The starting design is an 89-residue, mostly helical minibinder set against interleukin 17a/f1 from Nothobranchius.

Target sequence: MPCGEDCYHANRRETQYFKHVSDLWNSSVAPWTLQNRPNVGGQYGSIQEAVCTTCQIENMIAKPIKVQISVLRRMAAGTDHIWCRCPTEVTVGCTCVRKQ

Starting design: NKYMKKELKKALKQIEKYLKKIKKRENMTDKEAKELMIEIAKFLQKTQQKLILSGMIIFEVDDNATKEDLKVIADALEENKESIKKLLQ

The predicted pose of the binder on its target:
Amino acid sequence: MPCGEDCYHANRRETQYFKHVSDLWNSSVAPWTLQNRPNVGGQYGSIQEAVCTTCQIENMIAKPIKVQISVLRRMAAGTDHIWCRCPTEVTVGCTCVRKQ
Amino acid sequence: NKYMKKELKKALKQIEKYLKKIKKRENMTDKEAKELMIEIAKFLQKTQQKLILSGMIIFEVDDNATKEDLKVIADALEENKESIKKLLQ
Repeated sequence: MPCGEDCYHANRRETQYFKHVSDLWNSSVAPWTLQNRPNVGGQYGSIQEAVCTTCQIENMIAKPIKVQISVLRRMAAGTDHIWCRCPTEVTVGCTCVRKQ
Repeated sequence: NKYMKKELKKALKQIEKYLKKIKKRENMTDKEAKELMIEIAKFLQKTQQKLILSGMIIFEVDDNATKEDLKVIADALEENKESIKKLLQ
């Protein structure tokens, strides 16, 4: 269940904008492939994520770069419904980091 | 950069078009509203993937959605619009 505990009412007034910009995504030696992650409860709207492969630099490993987004889900609430804003992380690319 | 600004402006224009359609939702059937929601959901997911935006709001559509749910979608689009405008500053 992706967001039952962290649910807000969708008409919440507070705007939160979190920005993660990776300056390394377009020069990375840690290539990735793209894989679809299905949304829970919906027919449409899969999230596409990066999946790390390998690091092309010796003695380094590939690590995912993640950003946070929000997914609105229509959920049953008794005989009615609510819209929940569910925070989720999406892997958008990969970078090489040193091994310990 | 130029590519990012161009794509952000395209997204902003498309969001404004969707907001105009939603203002006319009382003239829609629930089927028409569901079809519009699906179109918007696909647009937002492609926009997220292309632009790698943090804080973007996307949504799911289920079989029980009605035209009244378009109000929630409009509020999310307004938030996305404001976030995109800040990036264009």

The binder's short strand and the loops flanking it pair backbone to backbone with the target strand running from Q68 to L72. Binder helix 2 lies along the target loop around Y44, while helix 3 reaches target R74, H81, W83, R85 and Y17. All structures and binding outcomes here are computed predictions, not measurements. Below, residues belong to the binder unless marked as the target's, and the parent sequence is the best design so far.

## Round 1: I58G+E60P

Taken as a pair, I58G+E60P appears to disfavor predicted binding. Glycine gives up the packing of I58 against target I47, I69 and V71. Proline rests on target W83, but it has neither the charge for E60's salt bridge to target R73 nor an amide hydrogen for strand pairing, and the backbone bond from this position to target L72 disappears. The pose shifts, and either edit could be responsible.

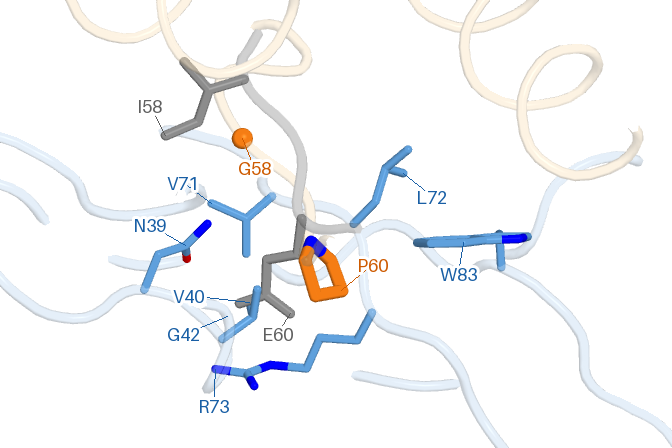
I58G+E60P near target V71, L72, R73 and W83, with old side chains in gray, new ones in orange and target residues in blue. Here and below, any dashes link polar atoms that lie close in one sampled model; some don't hold up in repeat predictions, and the text doesn't count them.

## Round 2: A76Q+S83F

A76Q+S83F seems to hurt binding in the model. In helix 3, Q76 packs against target L72, which alanine only grazed, and hydrogen bonds to target R85. However, F83 loses serine's contact with target Y17, the backbone bonds at G55 and M56 vanish, and I57 leaves target L72. The disturbed strand pairing probably outweighs the new contacts.

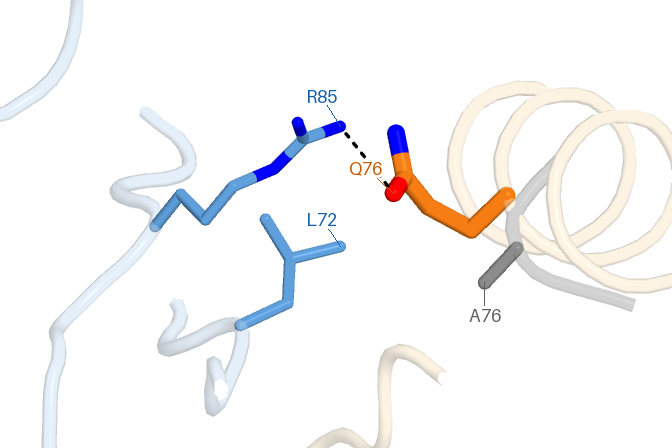
A76Q with target L72 and R85.

## Round 3: D69E+I73D

The D69E+I73D variant is expected to bind far less tightly than the parent sequence, and no reliable pose emerges. In the parent, D69 forms a salt bridge with target R74 and hydrogen bonds to target H81 and W83, while I73 lies against that same tryptophan. Lengthening the acid could upset this network, as could placing a second charge beside the ring.

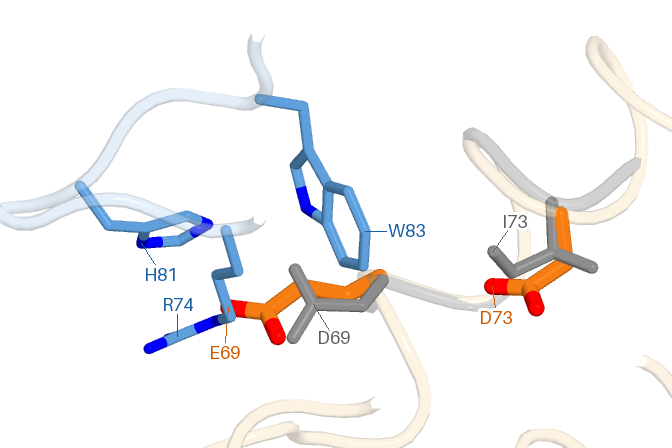
D69E+I73D laid onto the parent's pose, with target R74, H81 and W83.

## Round 4: E79N

Set against the parent sequence, E79N is predicted to bind about the same. The neutral amide gives up the salt bridge from helix 3 to target R85, while Q49 and E60 pick up hydrogen bonds elsewhere. Either these compensate or the bridge is worth little, and the parent is kept.

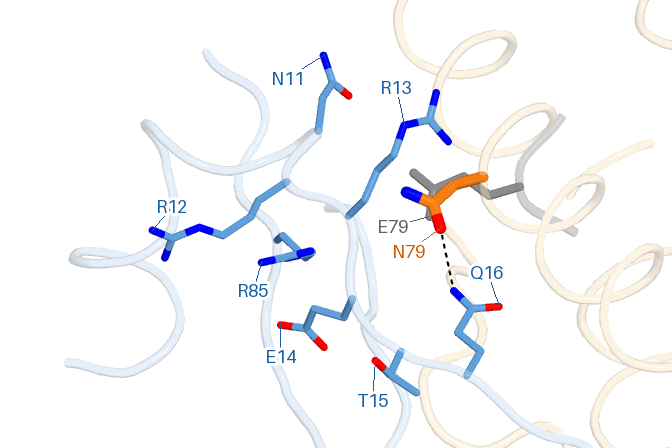
E79N with target R85 and the stretch from N11 to Q16.

## Round 5: I57W+A65W

Together, I57W+A65W appears to weaken modeled binding. On the strand, W57 extends isoleucine's contact with target L72 to target V71 and R85. In the following loop, W65 covers target R74 and W83, where alanine hardly reached. Yet E60 comes off target V71 and I73 off target W83, suggesting that the large rings displace existing packing.

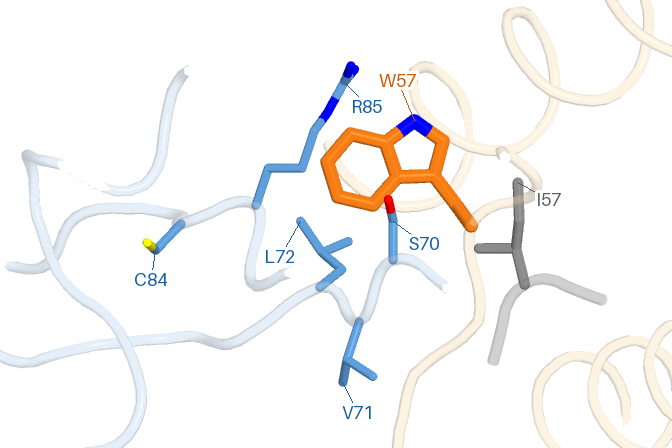
I57W with target S70, V71, L72 and R85.

## Round 6: A65D

A65D seems to hurt predicted binding. Like alanine, the aspartate only brushes target R74, and no salt bridge forms. Meanwhile E60 loses its backbone bond to target L72 and its salt bridge to target R73, and I73 leaves target W83. The added charge may rearrange this already acidic loop at the expense of the strand's end.

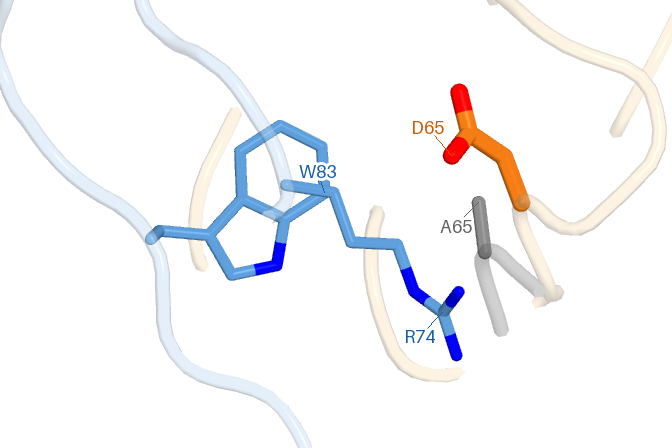
A65D with target R74 and W83.

## Round 7: S54L

The S54L variant should, by prediction, bind less tightly than the parent sequence. Serine sits in the loop before the strand, lightly touching target Y17, F18, V67 and Q68. Leucine packs against target V67 and no established contact is lost, so the contacts do not explain the decline.

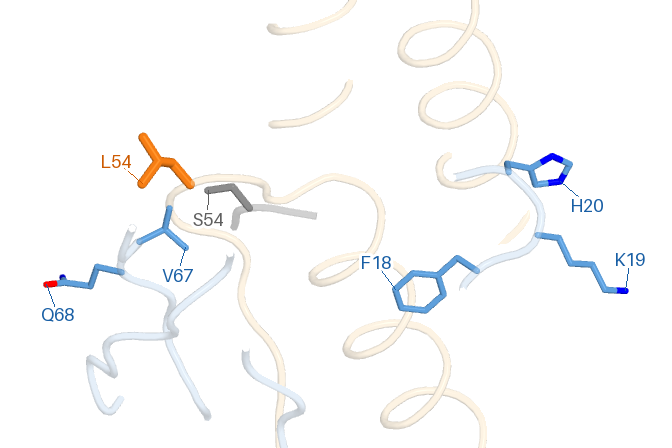
S54L with target F18, K19, V67 and Q68.

## Round 8: G55W

Compared with the parent sequence, G55W binds more weakly in the model. Glycine's backbone bond to target Q68 is lost, along with the neighboring one from M56 to target S70, and the tryptophan merely skims target T15. Glycine can adopt backbone angles that other residues resist, which may be what lets this loop enter the strand pairing.

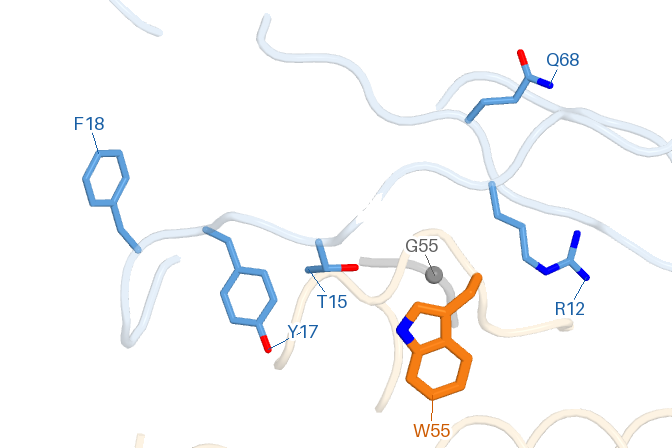
G55W with target T15, Y17, F18 and Q68.

## Round 9: I52P+L87E

Taken jointly, I52P+L87E appears to favor predicted binding, and it becomes the parent sequence. Proline keeps isoleucine's contact with target V92 and may stiffen the loop after helix 2. At the end of helix 3, E87 trades leucine's packing on target Y17 for a hydrogen bond to target H20. S54 settles against target F18 and V67, and I57 against target S70, although I58 leaves target I47 and I73 leaves target W83. Neither edit can be credited separately.

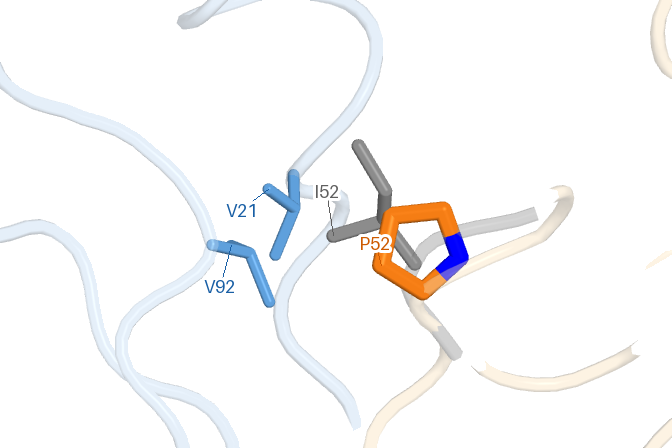
I52P with target V21 and V92.

## Round 10: Q45I

Q45I seems to help modeled binding and is carried forward alongside I52P+L87E. In helix 2, glutamine packed against target G45 and I47 and hydrogen bonded to the backbone of target S46. Isoleucine gives up that bond and packs along all of these residues. Binder Q48 and I58 now also meet target I47, and Q49 bonds to the backbone of target Q48. A branched nonpolar side chain plausibly helps close a hydrophobic cluster around target I47.

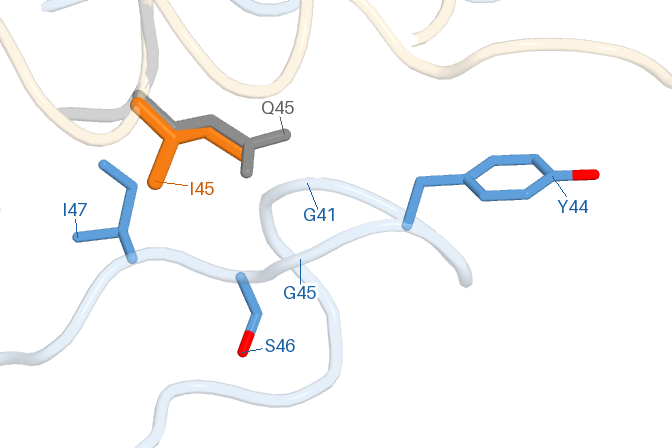
Q45I with the target loop, including Y44, G45, S46 and I47.

## Round 11: G55L

The G55L variant is expected to bind far less tightly than the new parent sequence. Leucine loses the backbone bond to target Q68 and finds no lasting contact of its own. The pose shifts, and binder Q48 and Q49 lose their hold on target I47 and Q48. As with tryptophan, the likely problem is a bulky residue where the loop needs glycine's freedom.

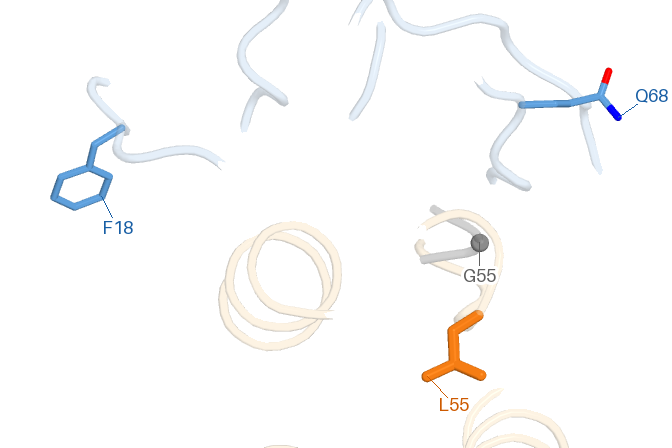
G55L with target F18 and Q68.

## Round 12: S54E

For S54E versus the parent sequence, predicted binding is about equal. Serine now lies against target K19 and V67. Glutamate keeps the valine contact and exchanges the lysine for target Q68, packing against it and hydrogen bonding to its backbone. The trade appears even, so serine stays.

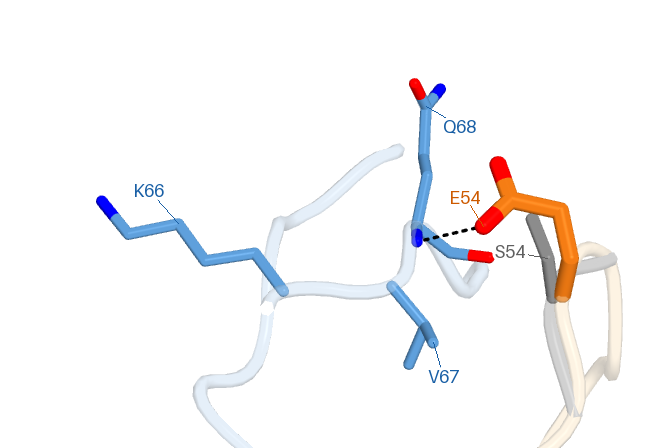
S54E with target K66, V67 and Q68, the parent binder laid onto the new pose.

## Round 13: S54D

On its own, S54D appears neutral for modeled binding. The shorter acid also bonds to the backbone of target Q68 but gives up serine's packing. Elsewhere I58 gains target V40, while I45 loses target I47, E60 loses target V71 and E87 loses its bond to target H20. Position 54 seems to tolerate polar side chains better than it did leucine in the earlier parent.

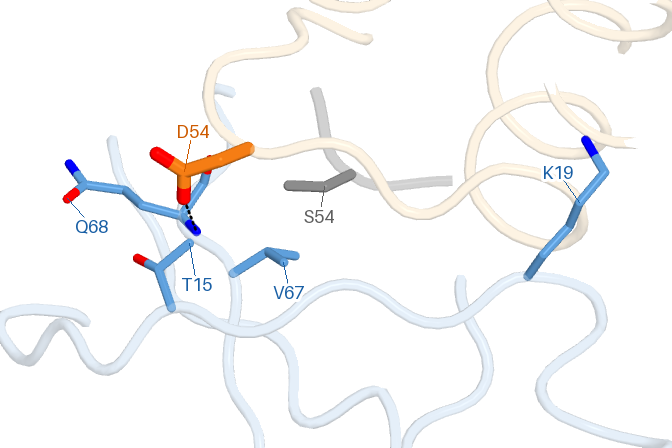
S54D with target T15, K19, V67 and Q68.

## Round 14: D69W+K86R

D69W+K86R seems to hurt predicted binding severely, leaving no dependable pose. Tryptophan cannot reproduce the carboxylate's links to target R74, H81 and W83, and it needs much more room. K86R keeps the charge of a residue that packs against target F18. The change at 69 is chemically the more drastic, though this pair cannot establish it as the cause.

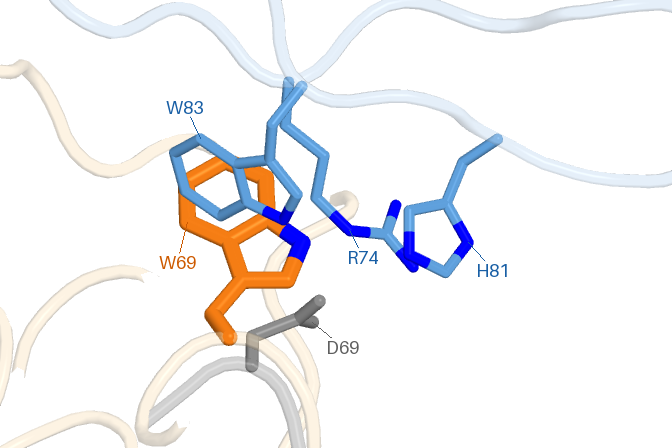
D69W laid onto the parent's pose, with target R74, H81 and W83.

## Round 15: K34Y+V72W

The K34Y+V72W variant should bind less tightly than the parent sequence in the model. In helix 2, Y34 remains as marginal to target Y44 as lysine was. In helix 3, W72 keeps valine's contact with target W83 and adds target A10. K42 gains target Y44, but E60 leaves target G42, and the hydrogen bonds from D63 to target Q43 and from E87 to target H20 break. The added bulk may nudge the binder out of its fit.

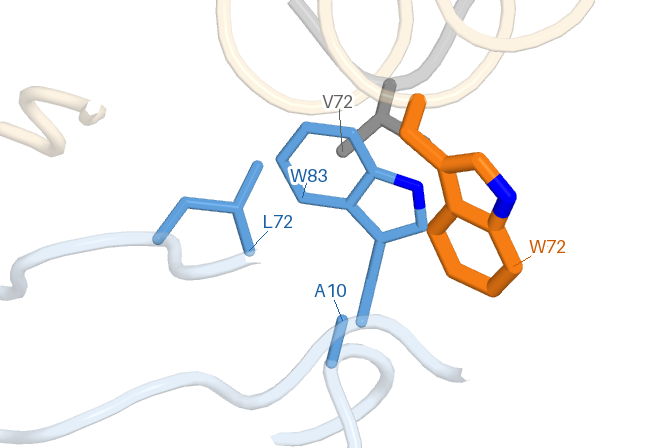
V72W with target A10, L72 and W83.

## Round 16: E79A

Beside the parent sequence, E79A is predicted to bind about as well, and it is not adopted. Alanine removes the salt bridge to target R85 and makes no consistent contact, and E87 again loses target H20. Together with E79N, this suggests that the bridge contributes little, as is common for ion pairs that water can reach.

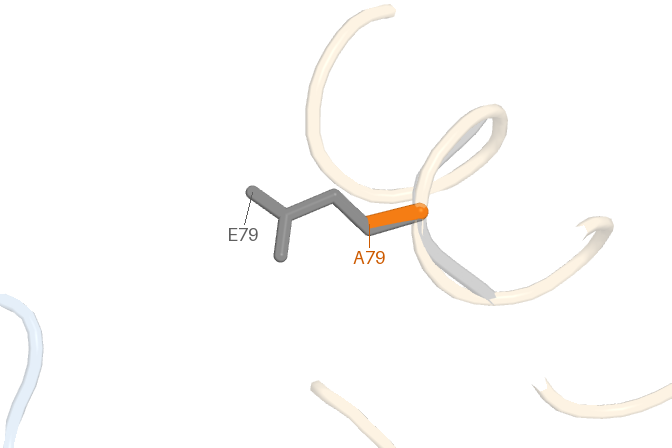
E79A, with the parent binder laid onto the new pose and no target residue near enough to draw.

## Round 17: I57W

Taken alone, I57W appears to disfavor predicted binding strongly, and the model finds no trustworthy pose. Isoleucine packs against target S70 and L72, and its branched shape suits a strand. Tryptophan found a place in round 5, with another parent and a second edit, but that variant also declined. Both results suggest that the ring fits poorly beside the paired strands.

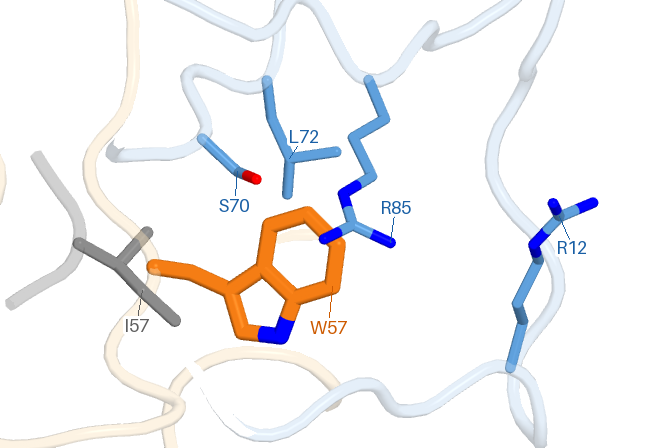
I57W with target R12, S70, L72 and R85.

## Round 18: D69R

D69R seems to do great harm to modeled binding, with no credible pose remaining. A long, positive side chain replaces the acid that paired with target R74 and accepted hydrogen bonds from target H81 and W83. Repulsion and crowding are both plausible, and this time position 69 alone is responsible.

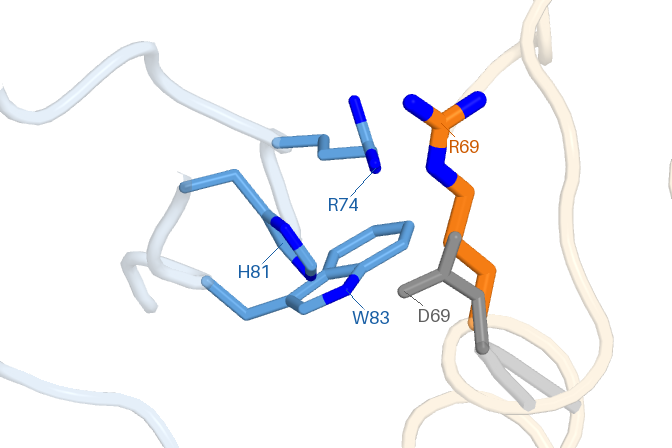
D69R laid onto the parent's pose, with target R74, H81 and W83.

## Round 19: D69I

The D69I variant is expected to bind far less tightly than the parent sequence and likewise has no reliable pose. Isoleucine is close to aspartate in size but can form neither the salt bridge to target R74 nor the hydrogen bonds to target H81 and W83. Size and charge reversal therefore cannot be the whole story at this position, which appears to need the short carboxylate itself.

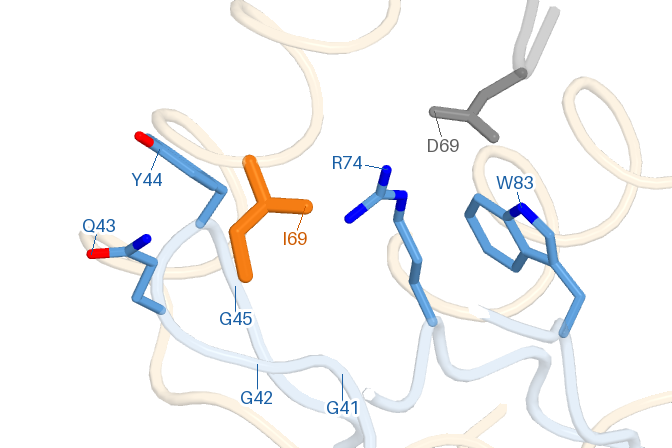
D69I laid onto the parent's pose, with target R74, W83 and the loop from G41 to G45.

## What the target favors

The best design overall is Q45I+I52P+L87E, reached in round 10. It is predicted to bind far better than the starting design, with a confidently modeled interface.

Final design: NKYMKKELKKALKQIEKYLKKIKKRENMTDKEAKELMIEIAKFLIKTQQKLPLSGMIIFEVDDNATKEDLKVIADALEENKESIKKELQ

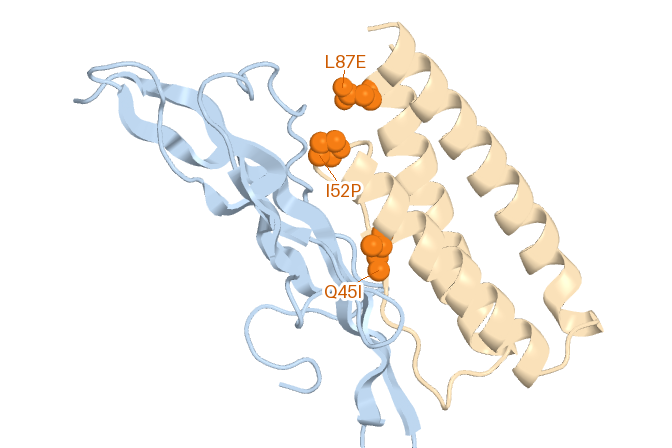
The final complex, with the target in pale blue, the binder in pale orange and side chains that differ from the start as orange spheres.

The predictions favor a binder that pairs its backbone with the target strand from Q68 to L72. Glycine at 55 leads into that pairing, isoleucines at 57 and 58 pack along it, and E60 finishes it with a salt bridge to target R73, although 58 and 60 were only changed together. On one side, the predictions favor aspartate at 69, facing target R74, H81 and W83. On the other, they favor a branched hydrophobic residue at 45, against target G45 to I47. Proline at 52 and glutamate at 87 are favored as a pair.

There is latitude at 79, where the salt bridge appears dispensable, and at 54, which accepts serine or either acid. The predictions argue against replacing D69, adding bulk at 55 or 57, and placing leucine at 54 or aspartate at 65. Large aromatic residues appear only in variants with weaker predicted binding, even when they add contacts, so preserving the strand pairing and the D69 network looks more valuable than covering more of the target.